# Reading a nanobody interface with an Ltp-like HTH domain

The target is the putative host cell surface-exposed lipoprotein Ltp-like HTH region domain-containing protein from Actinomycetota.

Target sequence: MKPSPSPTVKTTSVKPSVKPSPSPTVKPSVKPSVKPSPKIIVKKETLSQKNAVKAAENYIRIMPFSRDGLIKQLKYEGYSTADATYAVDKLKIDYNKQALKAAETYLDMMAFSRSGLIKQLKYEGYTTKQATYAVDKVGL

Starting nanobody, numbered sequentially along the chain: EVQLVESGGGLVQAGGSLGLSCSASGLLFRRYLMGWYRQAPGKQREFVARILSDIVIDYADTVKGRFTISRDNAKNTVYLQMNSLKPEDTAVYYCSSQLSRNLRYWGQGTLVTVSS

Here is the predicted structure of the unmutated complex.
């Protein structure tokens, strides 16, 4: 028996498995044998997904990103939209903290008015709430 | 590590125009604060222009109105259009990229000579 998650596998189908089942209507089967599988809900990441996760972790280690900015960065590197989105969302990043780090980094390099820094953070893909949080926290 | 390569330098008469470009390596180009600095013989390197985004651009007072910085994130390239050039603009021009206060990279420079 295996564990499991969400959207899953098929077959309908699913259980046709076949032997027509016993109760003949369900998956099948003989004695199913054995019941298949379940679509084991233990989801196995593809290599591409694992690589996208590692890349996202590396990017966040280098500098802060908004959600959309990190997805765009992975796509620029060559990951599909699906793999980039999977990786970024798996990391459960606190984007208020990311926006704050970005604001601090910008202020270390340049001067900004409050409205200017909010605009720059939104340009980078932070939401208005995240940008406002960050700018309030740095005292603008 | 970011590698920066400037091009477009040369000799131009006063009043003329010249465009510089800088190609950057790396996948984080669109996140860099990109800039141009210049150094005349015997002087310290001085700020010319910098660009973070379309809405965050700064110029040195001595070049405002004559120079325009821009970037093309798809080409990993930053540009400096220099118009109304003066002999005082003669210098080696350096491309710079900066990811944070303490992480800045420089190109090798391109010579601009403005003759009378």
């Amino acid at each position: 028996m295996k564990p499991s998650p969400s959207p899953t596998v098929k077959t309908t189908s699913v259980k046709p498995s076949v032997k027509p089942s016993p109760s003949p209507t369900v998956k099948p089967s003989v004695k199913p044998s054995v019941k298949p599988s379940p679509k084991i809900i233990v989801k196995k990441e593809t290599l591409s997904q694992k690589n996208a996760v590692k890349a996202a972790e590396n990017y966040i280690r280098i500098m802060p990103f908004s959600r959309d900015g990190l997805i765009k960065q992975l796509k620029y590197e060559g990951y599909s939209t699906a793999d980039a989105t999977y990786a970024v969302d798996k990391l459960k990043i606190d984007y208020n903290k990311q926006a704050l780090k970005a604001a601090e980094t910008y202020l270390d390099m340049m001067a900004f008015s409050r409205s200017g820094l909010i605009k720059q953070l939104k340009y980078e893909g932070y939401t208005t709430k995240q940008a406002t949080y960050a700018v309030d926290k740095v005292g603008l | 590590e970011v590698q920066l390569v400037e091009s477009g330098g040369g000799l131009v008469q006063a009043g003329g125009s010249l465009g510089l470009s800088c190609s950057a390596s790396g996948l984080l180009f669109r996140r860099y604060l990109m800039g141009w600095y210049r150094q005349a013989p015997g002087k310290q390197r001085e700020f010319v222009a910098r660009i973070l985004s379309d809405i965050v651009i700064d110029y040195a007072d001595t070049v405002k109105g004559r120079f325009t910085i821009s970037r093309d994130n798809a080409k990993n390239t930053v540009y400096l259009q220099m118009n109304s050039l003066k002999p005082e603009d003669t210098a080696v021009y350096y491309c710079s990229s900066q990811l944070s206060r303490n992480l800045r990279y420089w190109g090798q420079g391109t010579l601009v000579t403005v003759s009378s």

All structures and binding effects here are computed rather than measured.

## The CDR2 and CDR3 contacts

For the L52W, L99I, S100F mutant, predicted binding weakens, so the starting nanobody remains the working design. W52 keeps target Y106 and M110 but trades Q120 for T105 and M109, and binder R50 loses its hydrogen bond to the target's M109 backbone. I99 still meets target M63, while F100 only grazes the surface. The bulky indole may disturb CDR2, though its effect is not isolated.

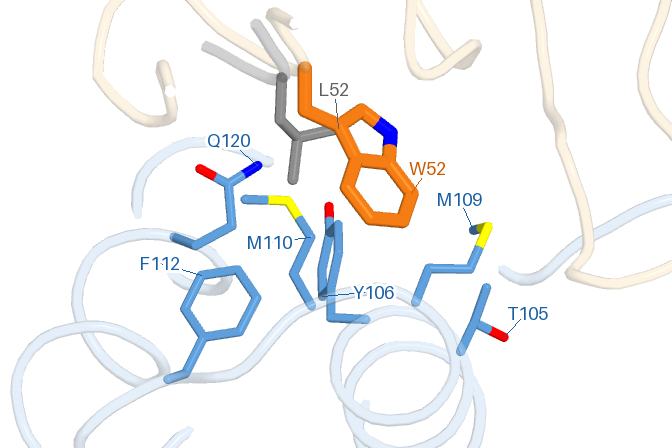
L52W, with the old side chain in gray, the new in orange, and target residues including Y106, M109, M110 and Q120 in blue. Dashes in these pictures mark polar contacts in a single prediction; a bond that most other predictions lack is treated as absent in the text.

L33M with L99R yields a binder predicted to match the working design, and neither is kept. M33 holds target M109 but lets go of M110, and R99 lies against target M63 as the leucine did. Gains elsewhere, including a salt bridge from binder R101 to target D108, may offset the loss.

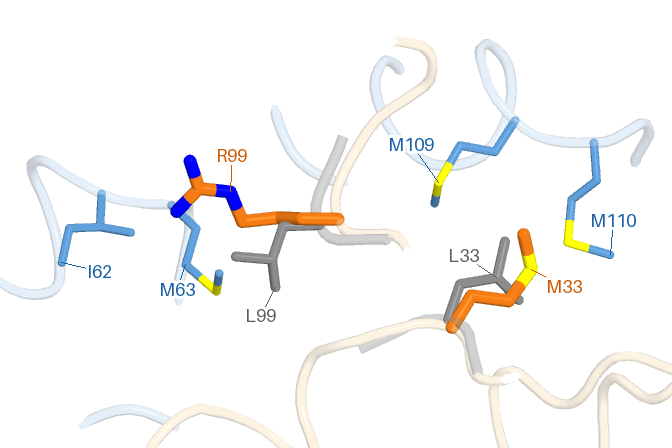
L33M and L99R with target I62, M63, M109 and M110.

V56T with R101L stabilizes the modelled complex, and both enter the working design. Threonine is about the size of valine, so it preserves the contacts with target M110 and F112 while adding a hydrogen bond to Q120. L101 only brushes target D108, where the arginine made fuller contact. The new hydrogen bond is the likelier source of the gain, but neither mutation is tested alone.

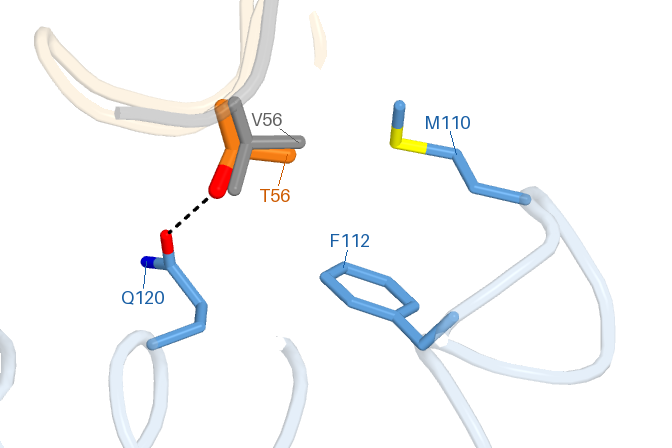
V56T with target M110, F112 and Q120.

## CDR1 and the surface around target M63

For L28I, predicted binding falls sharply, and the leucine stays. Binder L28 rests against target Y59, I62 and Q73, whereas the mutant cannot be placed reliably on the target. Both side chains are hydrophobic and equal in size, so shape probably matters: isoleucine branches next to the backbone and may not fit this loop.

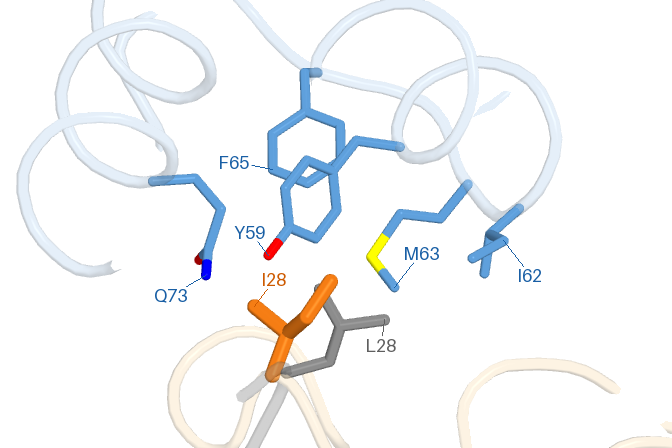
L28I with target Y59, I62, M63, F65 and Q73.

R31K gives a binder expected to equal the working design, and it is not adopted. Like the arginine, K31 lies along target M63 and F65, but it makes a salt bridge with target E124 in place of a hydrogen bond to the P64 backbone. The binder shifts its position, and the exchange appears roughly even.

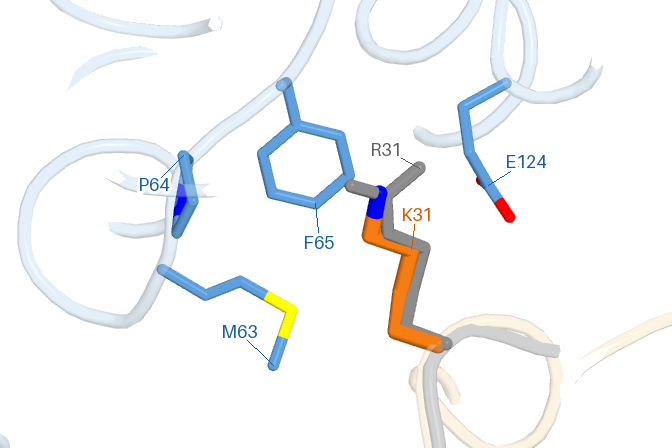
R31K near target M63, P64, F65 and E124, with the old binder overlaid on the new pose.

Together, R31K, D54E and L99Y stabilize the predicted complex, and all are carried forward. Y99 keeps the leucine's contact with target M63 and also reaches T105, spanning a target loop and helix. K31 here retains the hydrogen bond to the target's P64 backbone, and E54, like the aspartate, only skims target Y123. Binder L28 and Y32 close onto target M63, while binder L27 releases target Q73 and E77. Since R31K alone was neutral, the tyrosine is a plausible contributor.

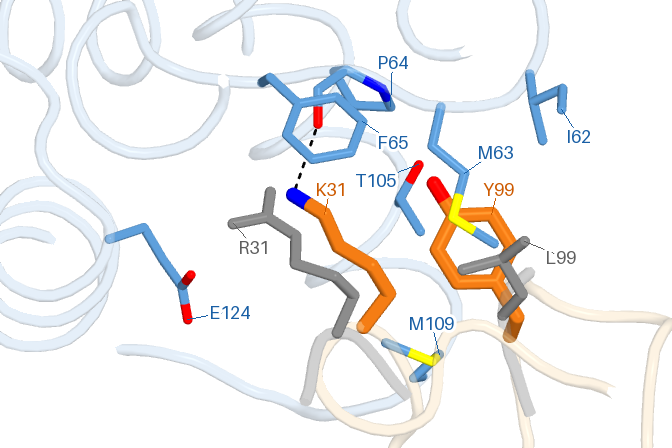
R31K and L99Y with target M63, P64, F65, T105 and E124.

For the Y32R, E54L, L101Y mutant, computed binding strength drops steeply, and the set is discarded. In the working design, binder Y32 contacts target M63 and binder L101 now rests on target D108. Neither replacement finds a lasting partner, and position 54 stays at the fringe of target Y123. Lost packing in CDR1 and CDR3 probably accounts for the drop.

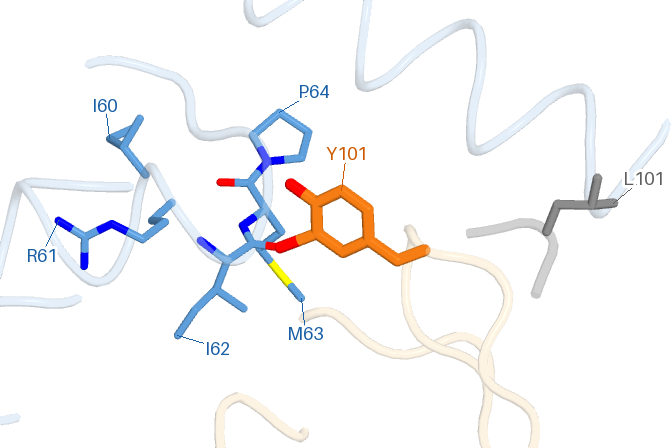
L101Y with target I60, R61, I62, M63 and P64, the old binder overlaid on the new pose.

## Around target D108, M109 and M110

S100G yields a tighter predicted binder and joins the working design. Serine and glycine alike make only glancing contact with target T105, D108 and M109. The difference appears at binder R50, which regains its hydrogen bond to the target's M109 backbone, a bond that had lapsed along the way. Glycine's small size or backbone freedom may let the neighboring loops settle.

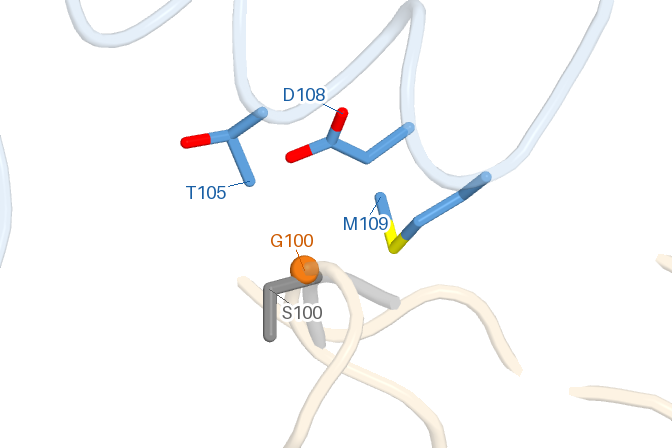
S100G with target T105, D108 and M109.

Combining L52F, I55Y and L101V strongly destabilizes the modelled complex, so none is kept. F52 gains target M109 and F112 but leaves Q120, Y55 loses the isoleucine's hold on target K119 and Y123, and V101 still meets target D108. Binder R50 loses its backbone hydrogen bond, as it did in the mutant carrying W52. The repetition suggests that a ring at 52 crowds this patch, although the loss at 55 may matter as much.

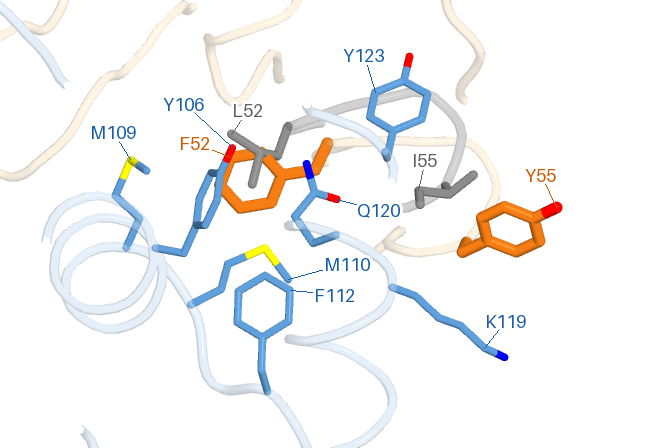
L52F and I55Y with target Y106, M110, F112, K119, Q120 and Y123.

With R30S and L101R, predicted binding strength holds steady, and the working design is unchanged. Binder R30 was only marginally in touch with target Q73, and the serine has no consistent contact. R101 adds a salt bridge to its packing against target D108, and the binder shifts. An exposed ion pair often gains little over contact with water, which may be the case here.

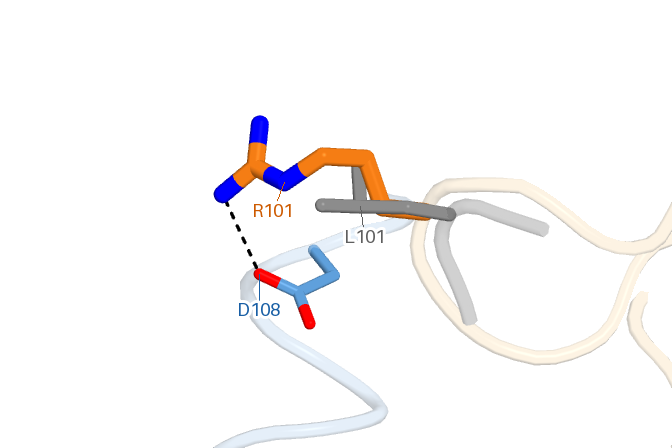
L101R beside target D108, with the old binder overlaid on the new pose.

## Across the target's methionine patches

L28D with S53G yields a far looser binder in the prediction, and both are dropped. Binder L28 had been lying against target Y59 and M63, while binder S53 hydrogen-bonded to target Q120 and touched Y123. No dependable arrangement emerges for the mutant. Either a charge in a hydrophobic site or the missing hydroxyl could be responsible.

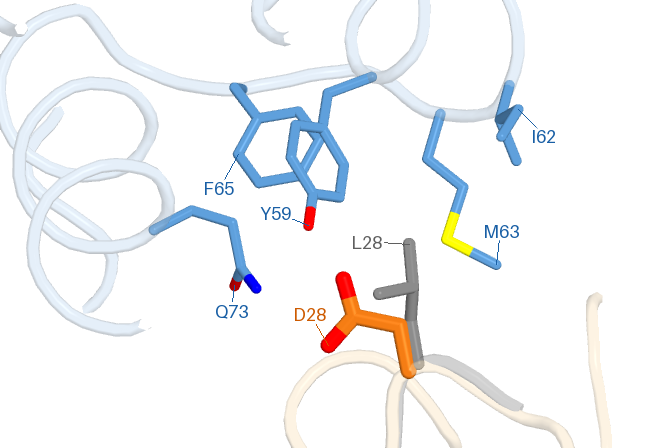
L28D near target Y59, I62, M63 and F65, with the mutant overlaid on the earlier pose.

Y99R with G100F greatly destabilizes the computed complex and is set aside. R99 gives up target M63 and T105 and merely brushes M109, while F100 takes over that surface and reaches target P64. Binder K31 and R50 lose their hydrogen bonds to the target backbone, and binder L101 leaves target D108. A ring presented from position 100 seems to cover the patch only at its neighbors' expense.

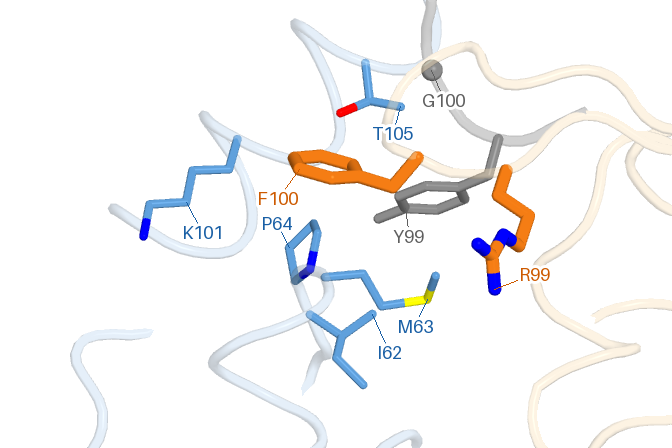
Y99R and G100F near target M63, P64 and T105, with the old binder overlaid on the new pose.

For R50Y with E54T, predicted binding weakens, and neither is retained. Y50 still contacts target M110 but lacks the arginine's hydrogen bond to the M109 backbone. Binder E54 by now both leans on and hydrogen-bonds to target Y123, and threonine keeps only the bond. The binder also shifts. The result fits a useful role for the arginine's long hydrogen-bond donor, without isolating it.

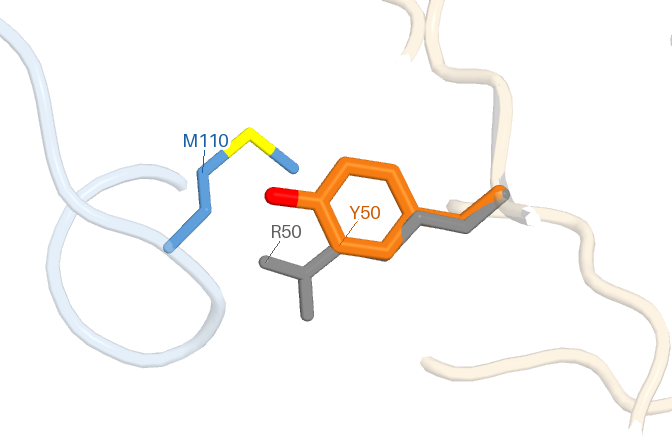
R50Y beside target M110, with the old binder overlaid on the new pose.

L33A with Y99R gives a binder expected to be much looser, and the pair is rejected. Binder L33 had covered target M109 and M110, and binder Y99 target M63 and T105. The mutant's placement is too uncertain to read new contacts, but alanine is probably too short to replace the leucine, and both methionine patches may be weakened at once.

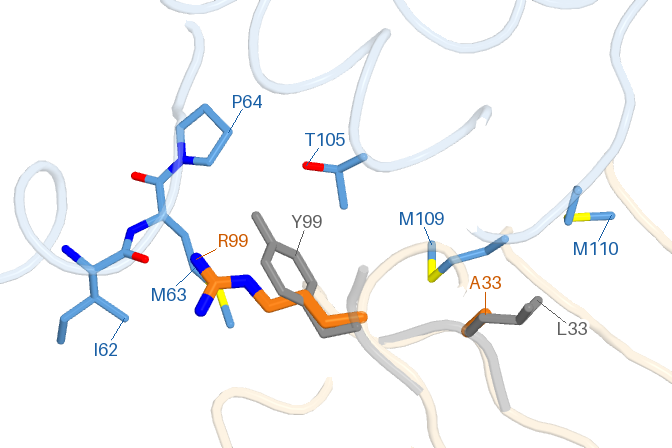
L33A and Y99R near target M63, T105, M109 and M110, with the mutant overlaid on the earlier pose.

K31Y, L33V and Y99M together severely destabilize the predicted complex and are not taken up. They replace the lysine that bonds to the target's P64 backbone, shorten the side chain over target M109 and M110, and remove the ring between target M63 and T105. With no trustworthy structure for the mutant, the cost cannot be divided among them.

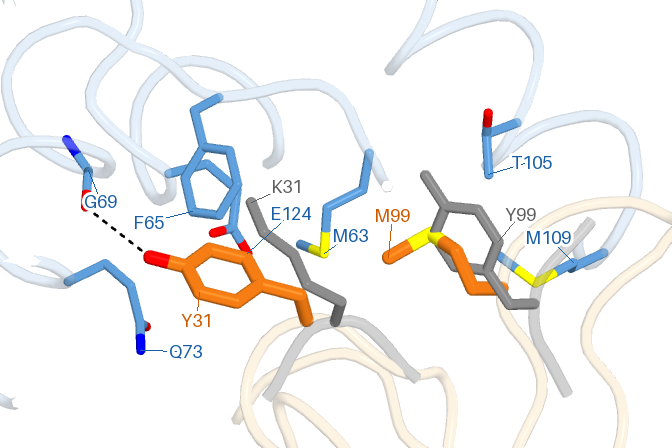
K31Y and Y99M with target M63, F65, T105, M109 and E124.

For the Y99L reversion, computed binding strength declines, so the tyrosine stays. Leucine keeps target M63 but no longer reaches T105, and binder Y32 comes away from target M63 too. Renewed contacts from binder L27 and L28 around target Q73 do not compensate. This single mutation shows that the prediction prefers tyrosine here, presumably for its longer reach and broad face.

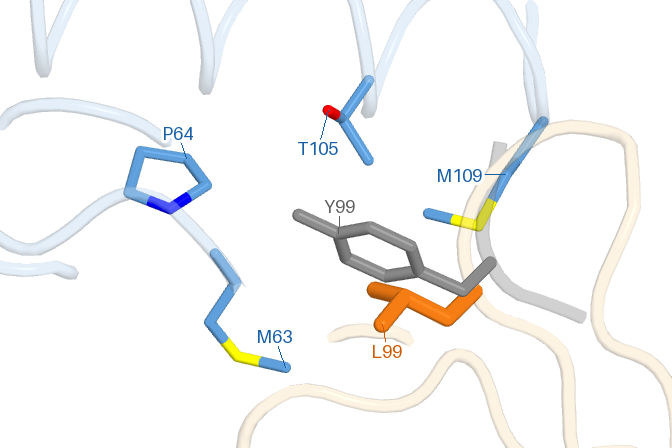
Y99L with target M63, P64, T105 and M109.

L28H, Y32Q and L52D yield a much looser predicted binder, and the working design stands. The original side chains meet largely nonpolar target surface: Y59 and M63 for binder L28, M63 for binder Y32, and Y106 and M110, along with Q120, for binder L52. The mutant has no well-defined binding mode. Burying more polar groups at these sites would probably cost hydration with little in return.

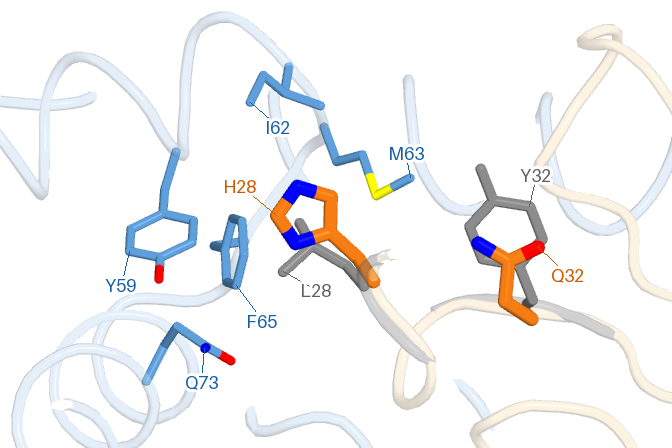
L28H and Y32Q near target Y59, I62, M63 and F65, with the mutant overlaid on the earlier pose.

The combination of Y32F, L33E and I55E strongly destabilizes the modelled complex and is also left behind. The original residues contact target M63, M109 with M110, and K119 with Y123, respectively, and the mutant cannot be positioned with any certainty. A carboxylate against the methionines is the most suspicious change, though the others may contribute.

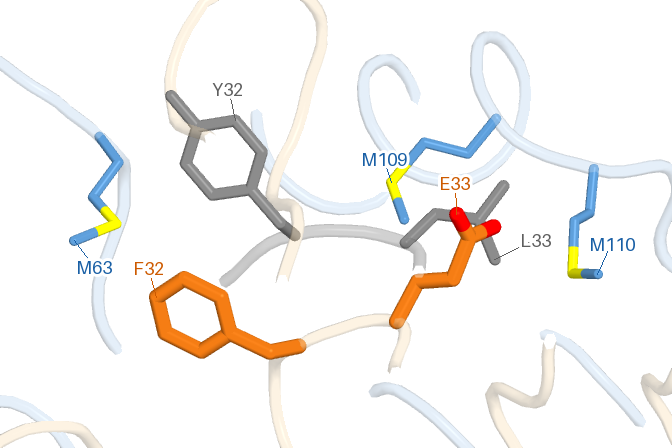
Y32F and L33E with target M63, M109 and M110.

## The whole interface

The best design is the working design reached with S100G. It carries R31K, D54E, V56T, L99Y, S100G and R101L, and is predicted to bind far better than the starting nanobody, with a confidently modelled interface.

Final sequence: EVQLVESGGGLVQAGGSLGLSCSASGLLFRKYLMGWYRQAPGKQREFVARILSEITIDYADTVKGRFTISRDNAKNTVYLQMNSLKPEDTAVYYCSSQYGLNLRYWGQGTLVTVSS

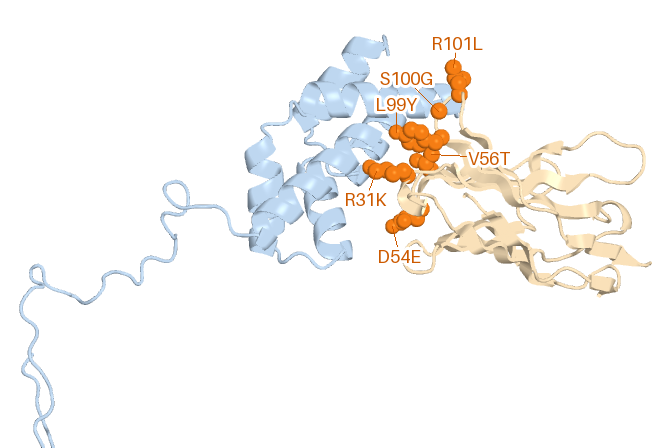
The final complex, with the target in pale blue, the binder in pale orange, and side chains that differ from the start as orange spheres.

The predictions favor a binder that covers both of the target's methionine patches with well-fitted side chains. Around target M63, that means leucine at binder position 28, lysine or arginine at 31, and tyrosines at 32 and 99, the latter reaching across to target T105. Around target M109 and M110, they favor leucines at binder 33 and 52, with methionine apparently tolerated at 33, and isoleucine at 55 against nearby target K119 and Y123.

Hydrogen bonds border this packing: binder K31 and R50 to the target backbone, binder S53 and T56 to target Q120, and binder E54 to target Y123. Glycine is favored at binder 100, perhaps because it helps R50 engage. Single mutations support the choices of L28, Y99 and G100 directly, while most other preferences are inferred from combinations.

The predictions argue against isoleucine at binder 28 and, less directly, against aromatic rings at 52 or 100, short side chains at 33, and polar or charged replacements at 28, 32, 33, 52 and 55. Mutants that add salt bridges to target D108 or E124 show no net predicted gain, so close nonpolar fit and well-placed hydrogen bonds come first.